Mutating a nanobody against a Prevotella winged helix-turn-helix domain

Target sequence: MVEKKNVTKTTTKRTATKKACVKKAPVKVDLSSENVGFKAGDVYNALVAENRGLAVSEIAKTANISIEEAYLGIGWLLKEGKINSEDEKLVLA

Starting nanobody (VHH) sequence: QVQLQESGGGLVQAGGSLRLSCAASGSFSRIYRMGWYRQAPGKQRELVAAINYRGIIDYANSVKGRFTISRDNAANTVYLQMNSLKPEDTAVYYCNVQVIFDSRTLDGYWGQGTQVTVSS

This is the structural model for those sequences.
Amino acid sequence: MVEKKNVTKTTTKRTATKKACVKKAPVKVDLSSENVGFKAGDVYNALVAENRGLAVSEIAKTANISIEEAYLGIGWLLKEGKINSEDEKLVLA
Amino acid sequence: QVQLQESGGGLVQAGGSLRLSCAASGSFSRIYRMGWYRQAPGKQRELVAAINYRGIIDYANSVKGRFTISRDNAANTVYLQMNSLKPEDTAVYYCNVQVIFDSRTLDGYWGQGTQVTVSS
Repeated sequence: MVEKKNVTKTTTKRTATKKACVKKAPVKVDLSSENVGFKAGDVYNALVAENRGLAVSEIAKTANISIEEAYLGIGWLLKEGKINSEDEKLVLA
Repeated sequence: QVQLQESGGGLVQAGGSLRLSCAASGSFSRIYRMGWYRQAPGKQRELVAAINYRGIIDYANSVKGRFTISRDNAANTVYLQMNSLKPEDTAVYYCNVQVIFDSRTLDGYWGQGTQVTVSS
């Protein structure tokens, strides 16, 4: 007695256009040095305003910037020694 | 590298108005934030108003509705219109300018301060 499998298979017709190619890039972040400087300011001022350690998501929300932009500013500030990482939060040094 | 020229302070009666200005000059990349802080005798310096590169404005609760910050980006100048002044607004007012890519970006550059005295 063969048991019947119910395989819900979405019809995968390969779009056969192999030449398709390059997908649109993900939403990009401005990688210029000027923008990194502005995002460092945004991160720093968020930490000053809250005056406590903040997770990256809290920094992004407080500064009204993306997570990606927050990481740009965080990297700069860590390199400069102006903030530290503590229990997955950033704190003023 | 950054020089700040402050003006507009003085003595005024309660209910009066003053307009402060602060012009930044010198060698710097871009301005992140400009604003005004104040310090009354025996107190810590506190934010009054600031405006950042995106045009986001931050006011102390004690001045909302009475003070208006504005800027002229071409002149690197920030203004503080102070209306309905009260004796508790008496303080030295300091311009602060934060620029990007300077090791002082985080604390910024400070003016010498201008006295505002509001008599009753």

The site is mostly helical, taking in the target's S33 to N45, A63, and W76 to E80, along with loop residues N64, I65 and K82. At the start, the binder's R30 and Y32 (CDR1) lie against target F38, and Y32, Y53 and R54 (the last two in CDR2) converge on target D42. CDR3 contributes I100, F101 and L106. Numbering is sequential along each chain, not an antibody scheme.

All structures and binding outcomes here come from computation, not from experiment. Each variant is built on the incumbent, the best design so far, and compared with it. Mutations are always in the binder.

1. Q: What does L106F do in CDR3? A: It is predicted to stabilize the complex and becomes the incumbent. Leucine rested against target Y44 and K82, whereas phenylalanine lies against A40, G41, Y44 and L77. Alanine and glycine leave room on a helix surface, and the flat ring probably fills that space better.

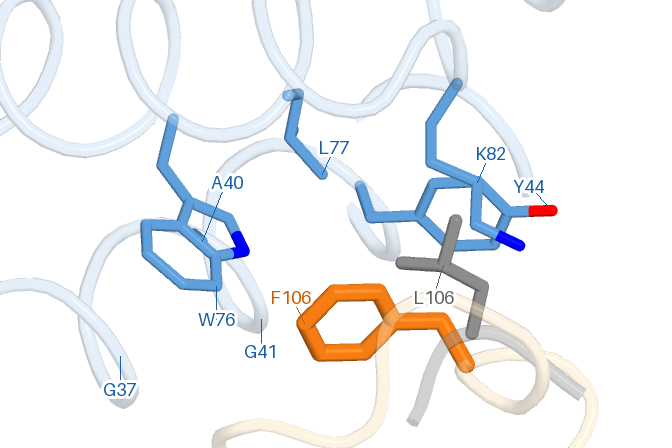
L106F beside target A40, G41, Y44, L77 and K82, with the old side chain gray, the new one orange and target residues blue. Each close-up shows one of several predicted models, with close polar atoms joined by dashes; the description keeps to bonds found in a majority of the models.

2. Q: How does F101G, also in CDR3, fare? A: It is predicted to diminish binding, so the incumbent stays. The ring covered target S33, E34, G37 and W76, and glycine makes no lasting contact. Binder I100 trades target E34 for W76, and Y32 loses its hydrogen bond to the target's G41 backbone. In this setting, the ring's packing seems worth having.

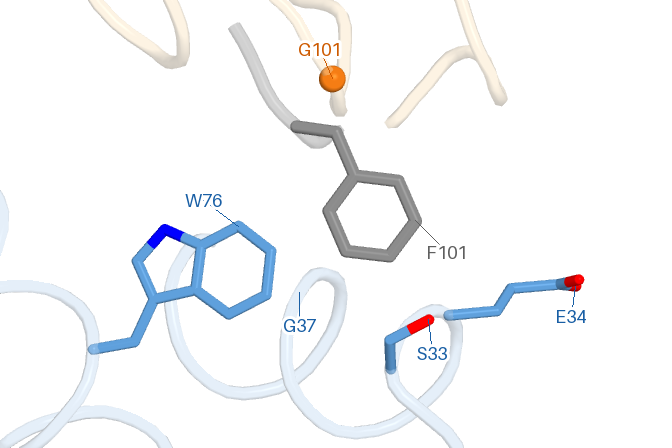
F101G with target S33, E34, G37 and W76.

3. Q: What follows from I31T in CDR1? A: The complex is predicted to be destabilized, and the variant is dropped. Both side chains only graze target F38. Elsewhere, binder D107 gains a salt bridge to target K82, while F101 leaves target G37. The contacts at position 31 itself do not explain the result.

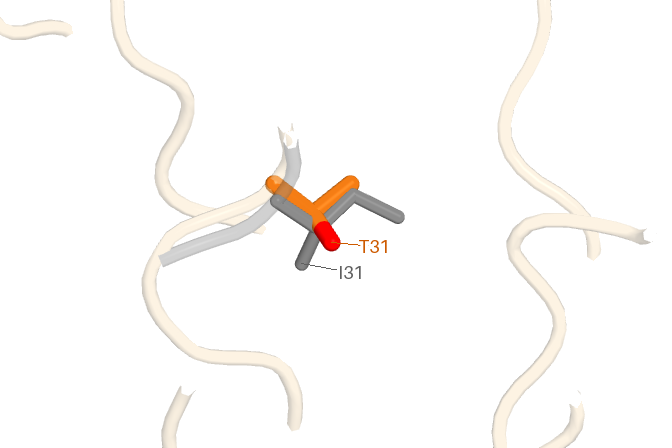
I31T, with no target residue near enough to draw.

4. Q: What happens with I31V/I100V/F106L? A: Together they are predicted to diminish binding, and none is kept. V31 still just brushes target F38, and V100 holds G37 and F38 while exchanging E34 for W76. Leucine at 106 touches only G41 of the patch the ring covered. Binder F101 leaves target G37 and W76, though Y32 gains a hydrogen bond to N45. Thinner packing is a plausible cause, but no single mutation can be blamed.

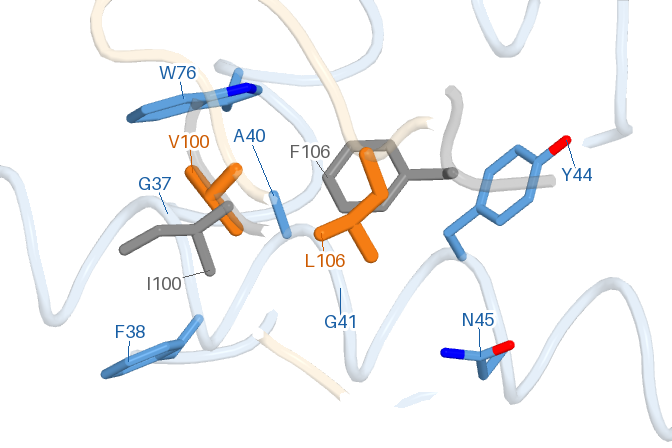
F106L and I100V with target G37, F38, A40, G41, Y44 and W76.

5. Q: How does the complex respond to S103D in CDR3? A: It is predicted to be strongly destabilized, and the incumbent stands. Serine skimmed target K82, but aspartate finds no steady partner, and the binder shifts its pose. Binder F101 leaves target S33 and E34, and I100 moves from E34 to W76. New hydrogen bonds, from binder Q98 to target N45 and from the R104 backbone to W76, apparently do not compensate.

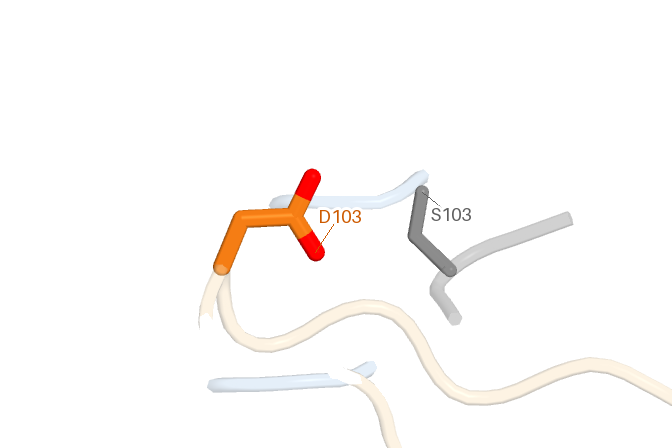
S103D, with the old binder laid onto the new pose and no target residue in drawing range.

6. Q: What is the effect of R54V in CDR2? A: Binding is predicted to diminish sharply, so R54 stays. Arginine formed a salt bridge with target D42 and hydrogen bonds to the backbone of A63 and N64. Short, nonpolar valine can supply neither. The variant cannot be placed reliably on the target, which suggests that these polar links help anchor the binder.

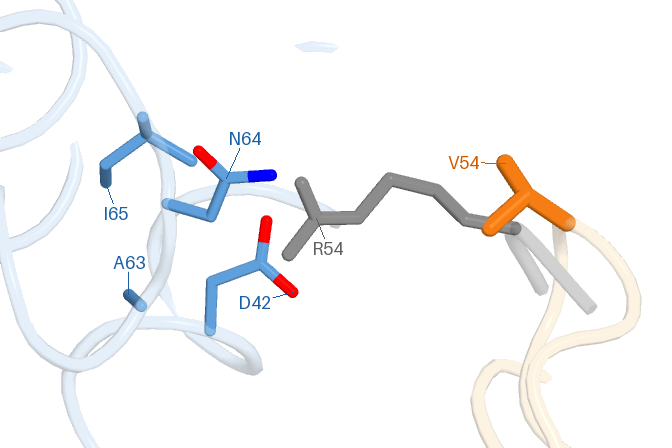
R54V with target D42, A63, N64 and I65.

7. Q: What comes of R30S/D58N/G108E, one mutation in each CDR? A: The trio is predicted to boost binding and becomes the incumbent. At position 30, a hydrogen bond replaces the salt bridge and packing with target E34, while contact with F38 remains. Position 58 has no steady contact before or after, and E108 adds a hydrogen bond to target Y44 where glycine had no partner. CDR3 also rearranges: Q98 bonds to target N45, I100 moves from E34 to W76, and S103 settles on S33 as F101 leaves S33 and E34. The credit cannot be divided among the mutations.

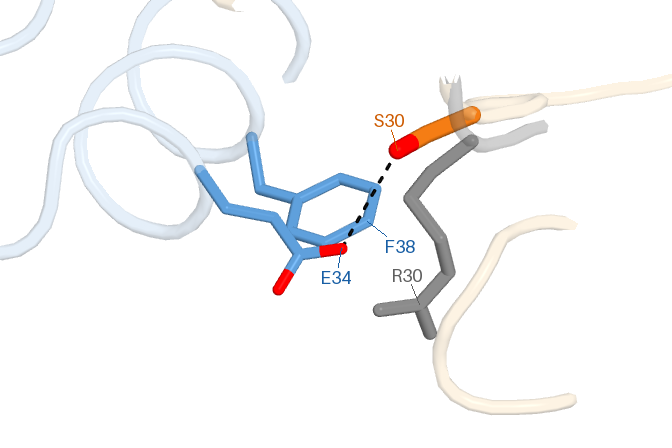
R30S with target E34 and F38.

8. Q: Where does Y53E in CDR2 lead? A: It is predicted to destabilize the complex greatly and is discarded. Tyrosine lay against target F38 and D42 and hydrogen-bonded to K39 and D42, whereas glutamate keeps only the F38 contact. Binder R54 also loses its bond to the target's A63 backbone and sits near the like-charged K39. The lost bonds probably matter, and an acid may be unwelcome so close to D42.

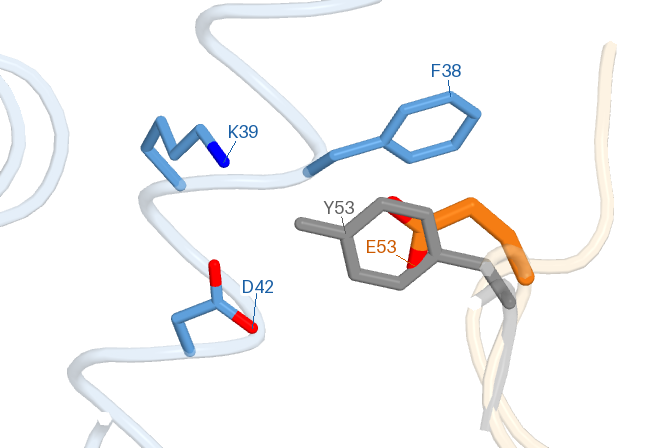
Y53E with target F38, K39 and D42.

9. Q: How does Y32R in CDR1 compare? A: A steep fall in binding is predicted, and Y32 is retained. Tyrosine packed against target F38, G41 and D42 and hydrogen-bonded to both the side chain and backbone of D42. With arginine, no dependable pose emerges. A positive charge might seem a natural partner for D42, but the ring's shape and hydroxyl appear to matter more.

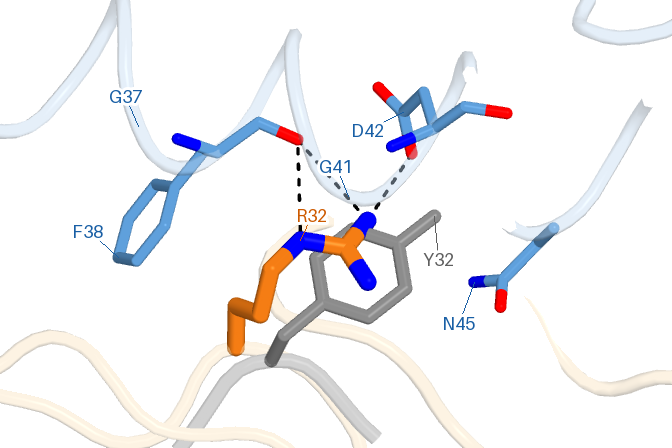
Y32R with target G37, F38, G41, D42 and N45.

10. Q: What does T105A do in CDR3? A: The mutation is predicted to destabilize the complex markedly and is not kept. Threonine leaned on target E80, while alanine only brushes W76. Binder I100 comes off target W76 and S103 off S33, although the R104 backbone gains a bond to W76. Threonine's branched side chain may help seat the loop.

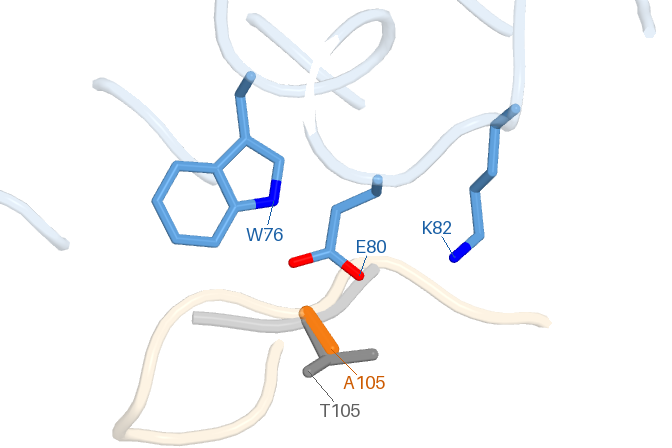
T105A with target W76, E80 and K82.

11. Q: What does F101G do in the present incumbent? A: This time it is predicted to boost binding, and the variant takes over. Unlike in variant 2, F101 has no steady target contact to lose. With glycine there, binder R104 packs against target W76, while the S103 contact with S33, the D107 salt bridge to K82 and the E108 bond to Y44 disappear. Removing an idle ring may let the loop settle, though the contacts alone do not show why the trade pays.

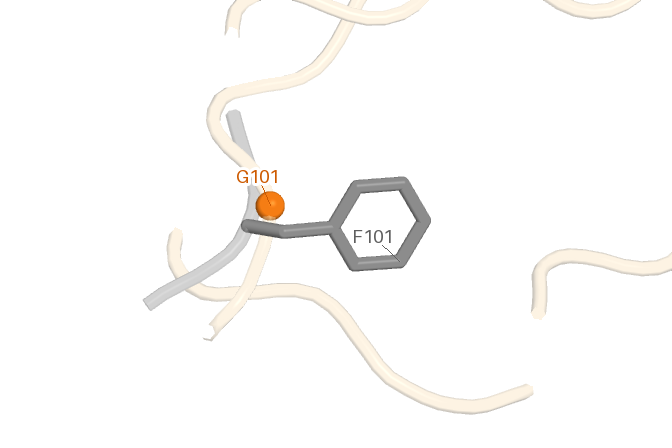
F101G, with no target residue close enough to appear.

12. Q: How does Y53W fare? A: Predicted binding diminishes, so tyrosine stays. Tryptophan keeps the packing on target F38 but loses the contact with D42 and the hydrogen bonds to K39 and D42. As with glutamate, binder R54 loses the target's A63 backbone and lies near K39. New bonds from binder R104 to target S33 and E108 to Y44 seem insufficient. Both substitutions suggest that the position needs tyrosine's precisely placed hydroxyl.

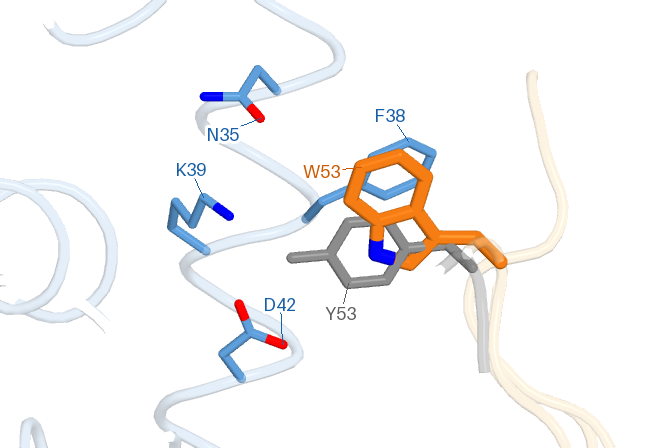
Y53W with target N35, F38, K39 and D42.

13. Q: What happens when Y32R is tried with G101 in place? A: Again the complex is predicted to be severely destabilized, and the incumbent holds. Tyrosine was still packing on target F38, G41 and D42 and bonding to D42, and the arginine variant again has no trustworthy placement. The preference for tyrosine seems independent of the change at 101.

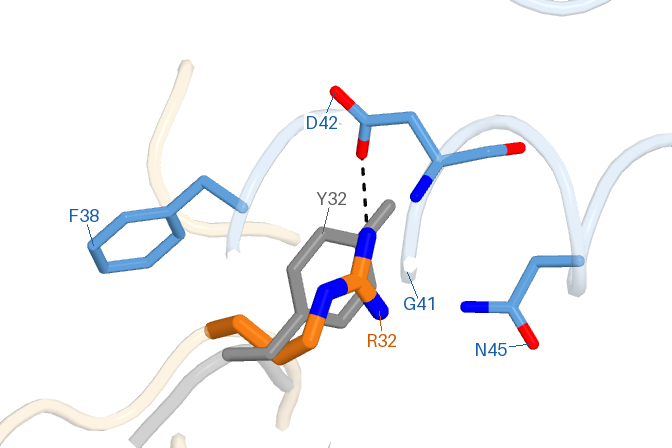
Y32R with target F38, G41, D42 and N45.

14. Q: What results from F106I? A: It is predicted to diminish binding greatly and is set aside. The backbone at 106 hydrogen-bonds to target E80 and K82 both before and after, but isoleucine packs on A40 and K82 instead of G41, Y44 and L77. Binder I100 also loses target F38. A branched aliphatic side chain apparently cannot cover the ring's patch.

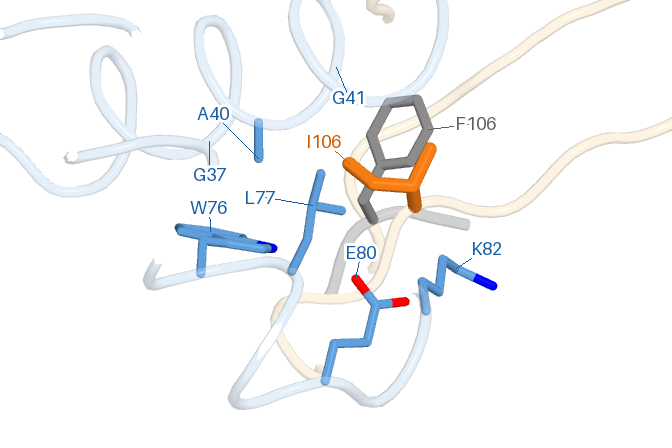
F106I with target A40, G41, L77, E80 and K82.

15. Q: What is the effect of D107F in CDR3? A: The prediction is a destabilized complex, so D107 remains. Aspartate sat near the like-charged target E80, and phenylalanine makes no steady contact. Removing a repulsion would ordinarily help, so the contacts leave this outcome unexplained.

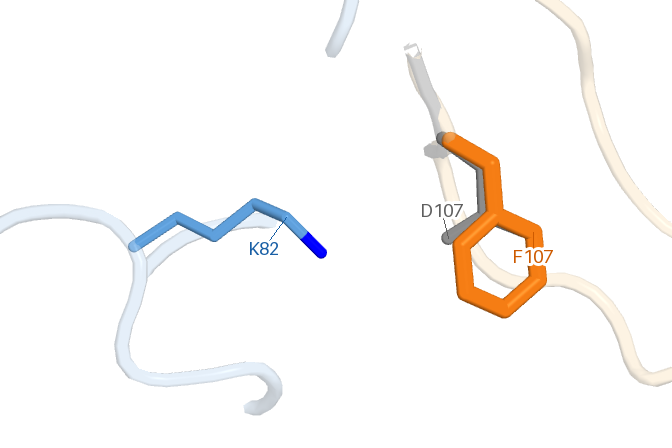
D107F with target K82.

16. Q: How does F106P turn out? A: Binding is predicted to diminish substantially, and phenylalanine is kept. Proline touches only target G41, giving up Y44, L77 and the backbone bonds to E80 and K82. Binder I100 leaves target W76, while T105 picks up L77. Proline has no amide hydrogen and restricts the backbone, which probably compounds the loss of the aromatic ring.

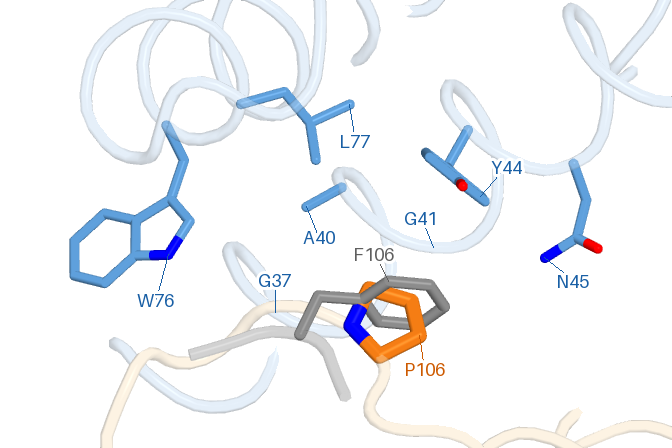
F106P with target A40, G41, Y44, W76 and L77.

17. Q: What does I100T/T105W/F106W do in CDR3? A: The set is predicted to destabilize the complex heavily and is not adopted. Isoleucine covered target G37, F38 and W76, but threonine only grazes G37. W105 still rests on E80. W106 keeps G41, Y44 and the K82 backbone bond and adds packing on K82, but loses L77 and the bond to E80. Binder R104 leaves target W76. Lost nonpolar packing and crowding are both plausible, and the mutations' separate effects are unknown.

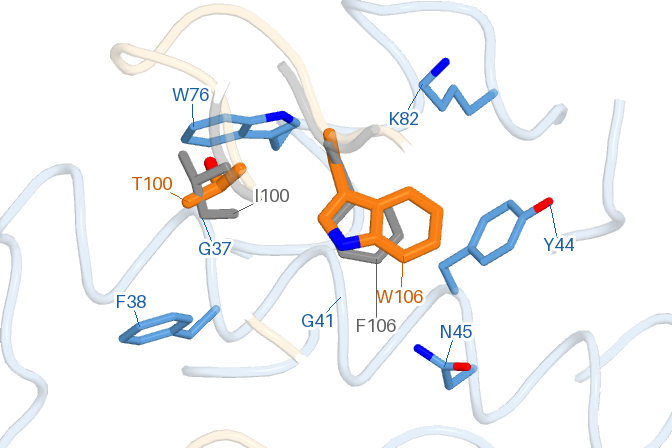
F106W and I100T with target G37, F38, G41, Y44, W76 and K82.

The best design overall is variant 11, which carries R30S/D58N/F101G/L106F/G108E. It is predicted to bind far better than the start, and its interface is modelled with confidence.

Final sequence: QVQLQESGGGLVQAGGSLRLSCAASGSFSSIYRMGWYRQAPGKQRELVAAINYRGIINYANSVKGRFTISRDNAANTVYLQMNSLKPEDTAVYYCNVQVIGDSRTFDEYWGQGTQVTVSS

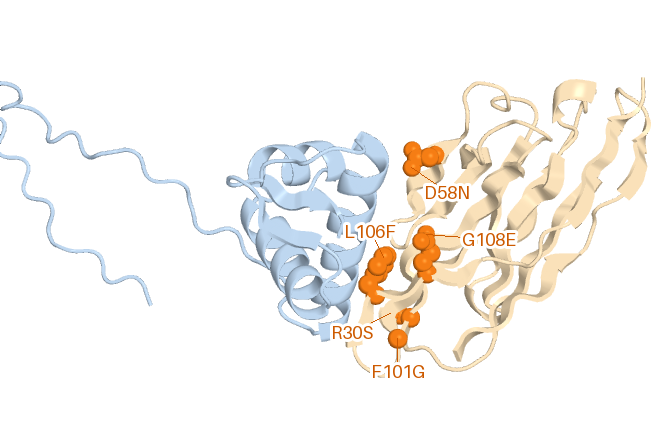
The whole final complex, with the target pale blue, the binder pale orange and side chains that differ from the start as orange spheres.

What does this target want from a binder? Around target D42, the predictions favor tyrosines at binder positions 32 and 53, which pack on F38 while hydrogen-bonding to D42, and an arginine at 54, which pairs with D42 and reaches the A63 and N64 backbone. Over target G41, Y44 and L77, they favor phenylalanine at 106, with its backbone bonded to E80 and K82. Threonine at 105 suits E80. Isoleucine at 100 provides nonpolar cover for G37, F38 and W76, although it was never mutated alone. Binder S30, Q98 and R104 round out the interface at target F38, N45 and S33/W76, respectively.

The predictions argue against arginine at 32, glutamate or tryptophan at 53, valine at 54, aspartate at 103, alanine at 105, and leucine, isoleucine or proline at 106. They also favor keeping I31 and D107, despite their lack of obviously useful contacts. At 101, they favor the ring while it packs on the target and glycine once it no longer does.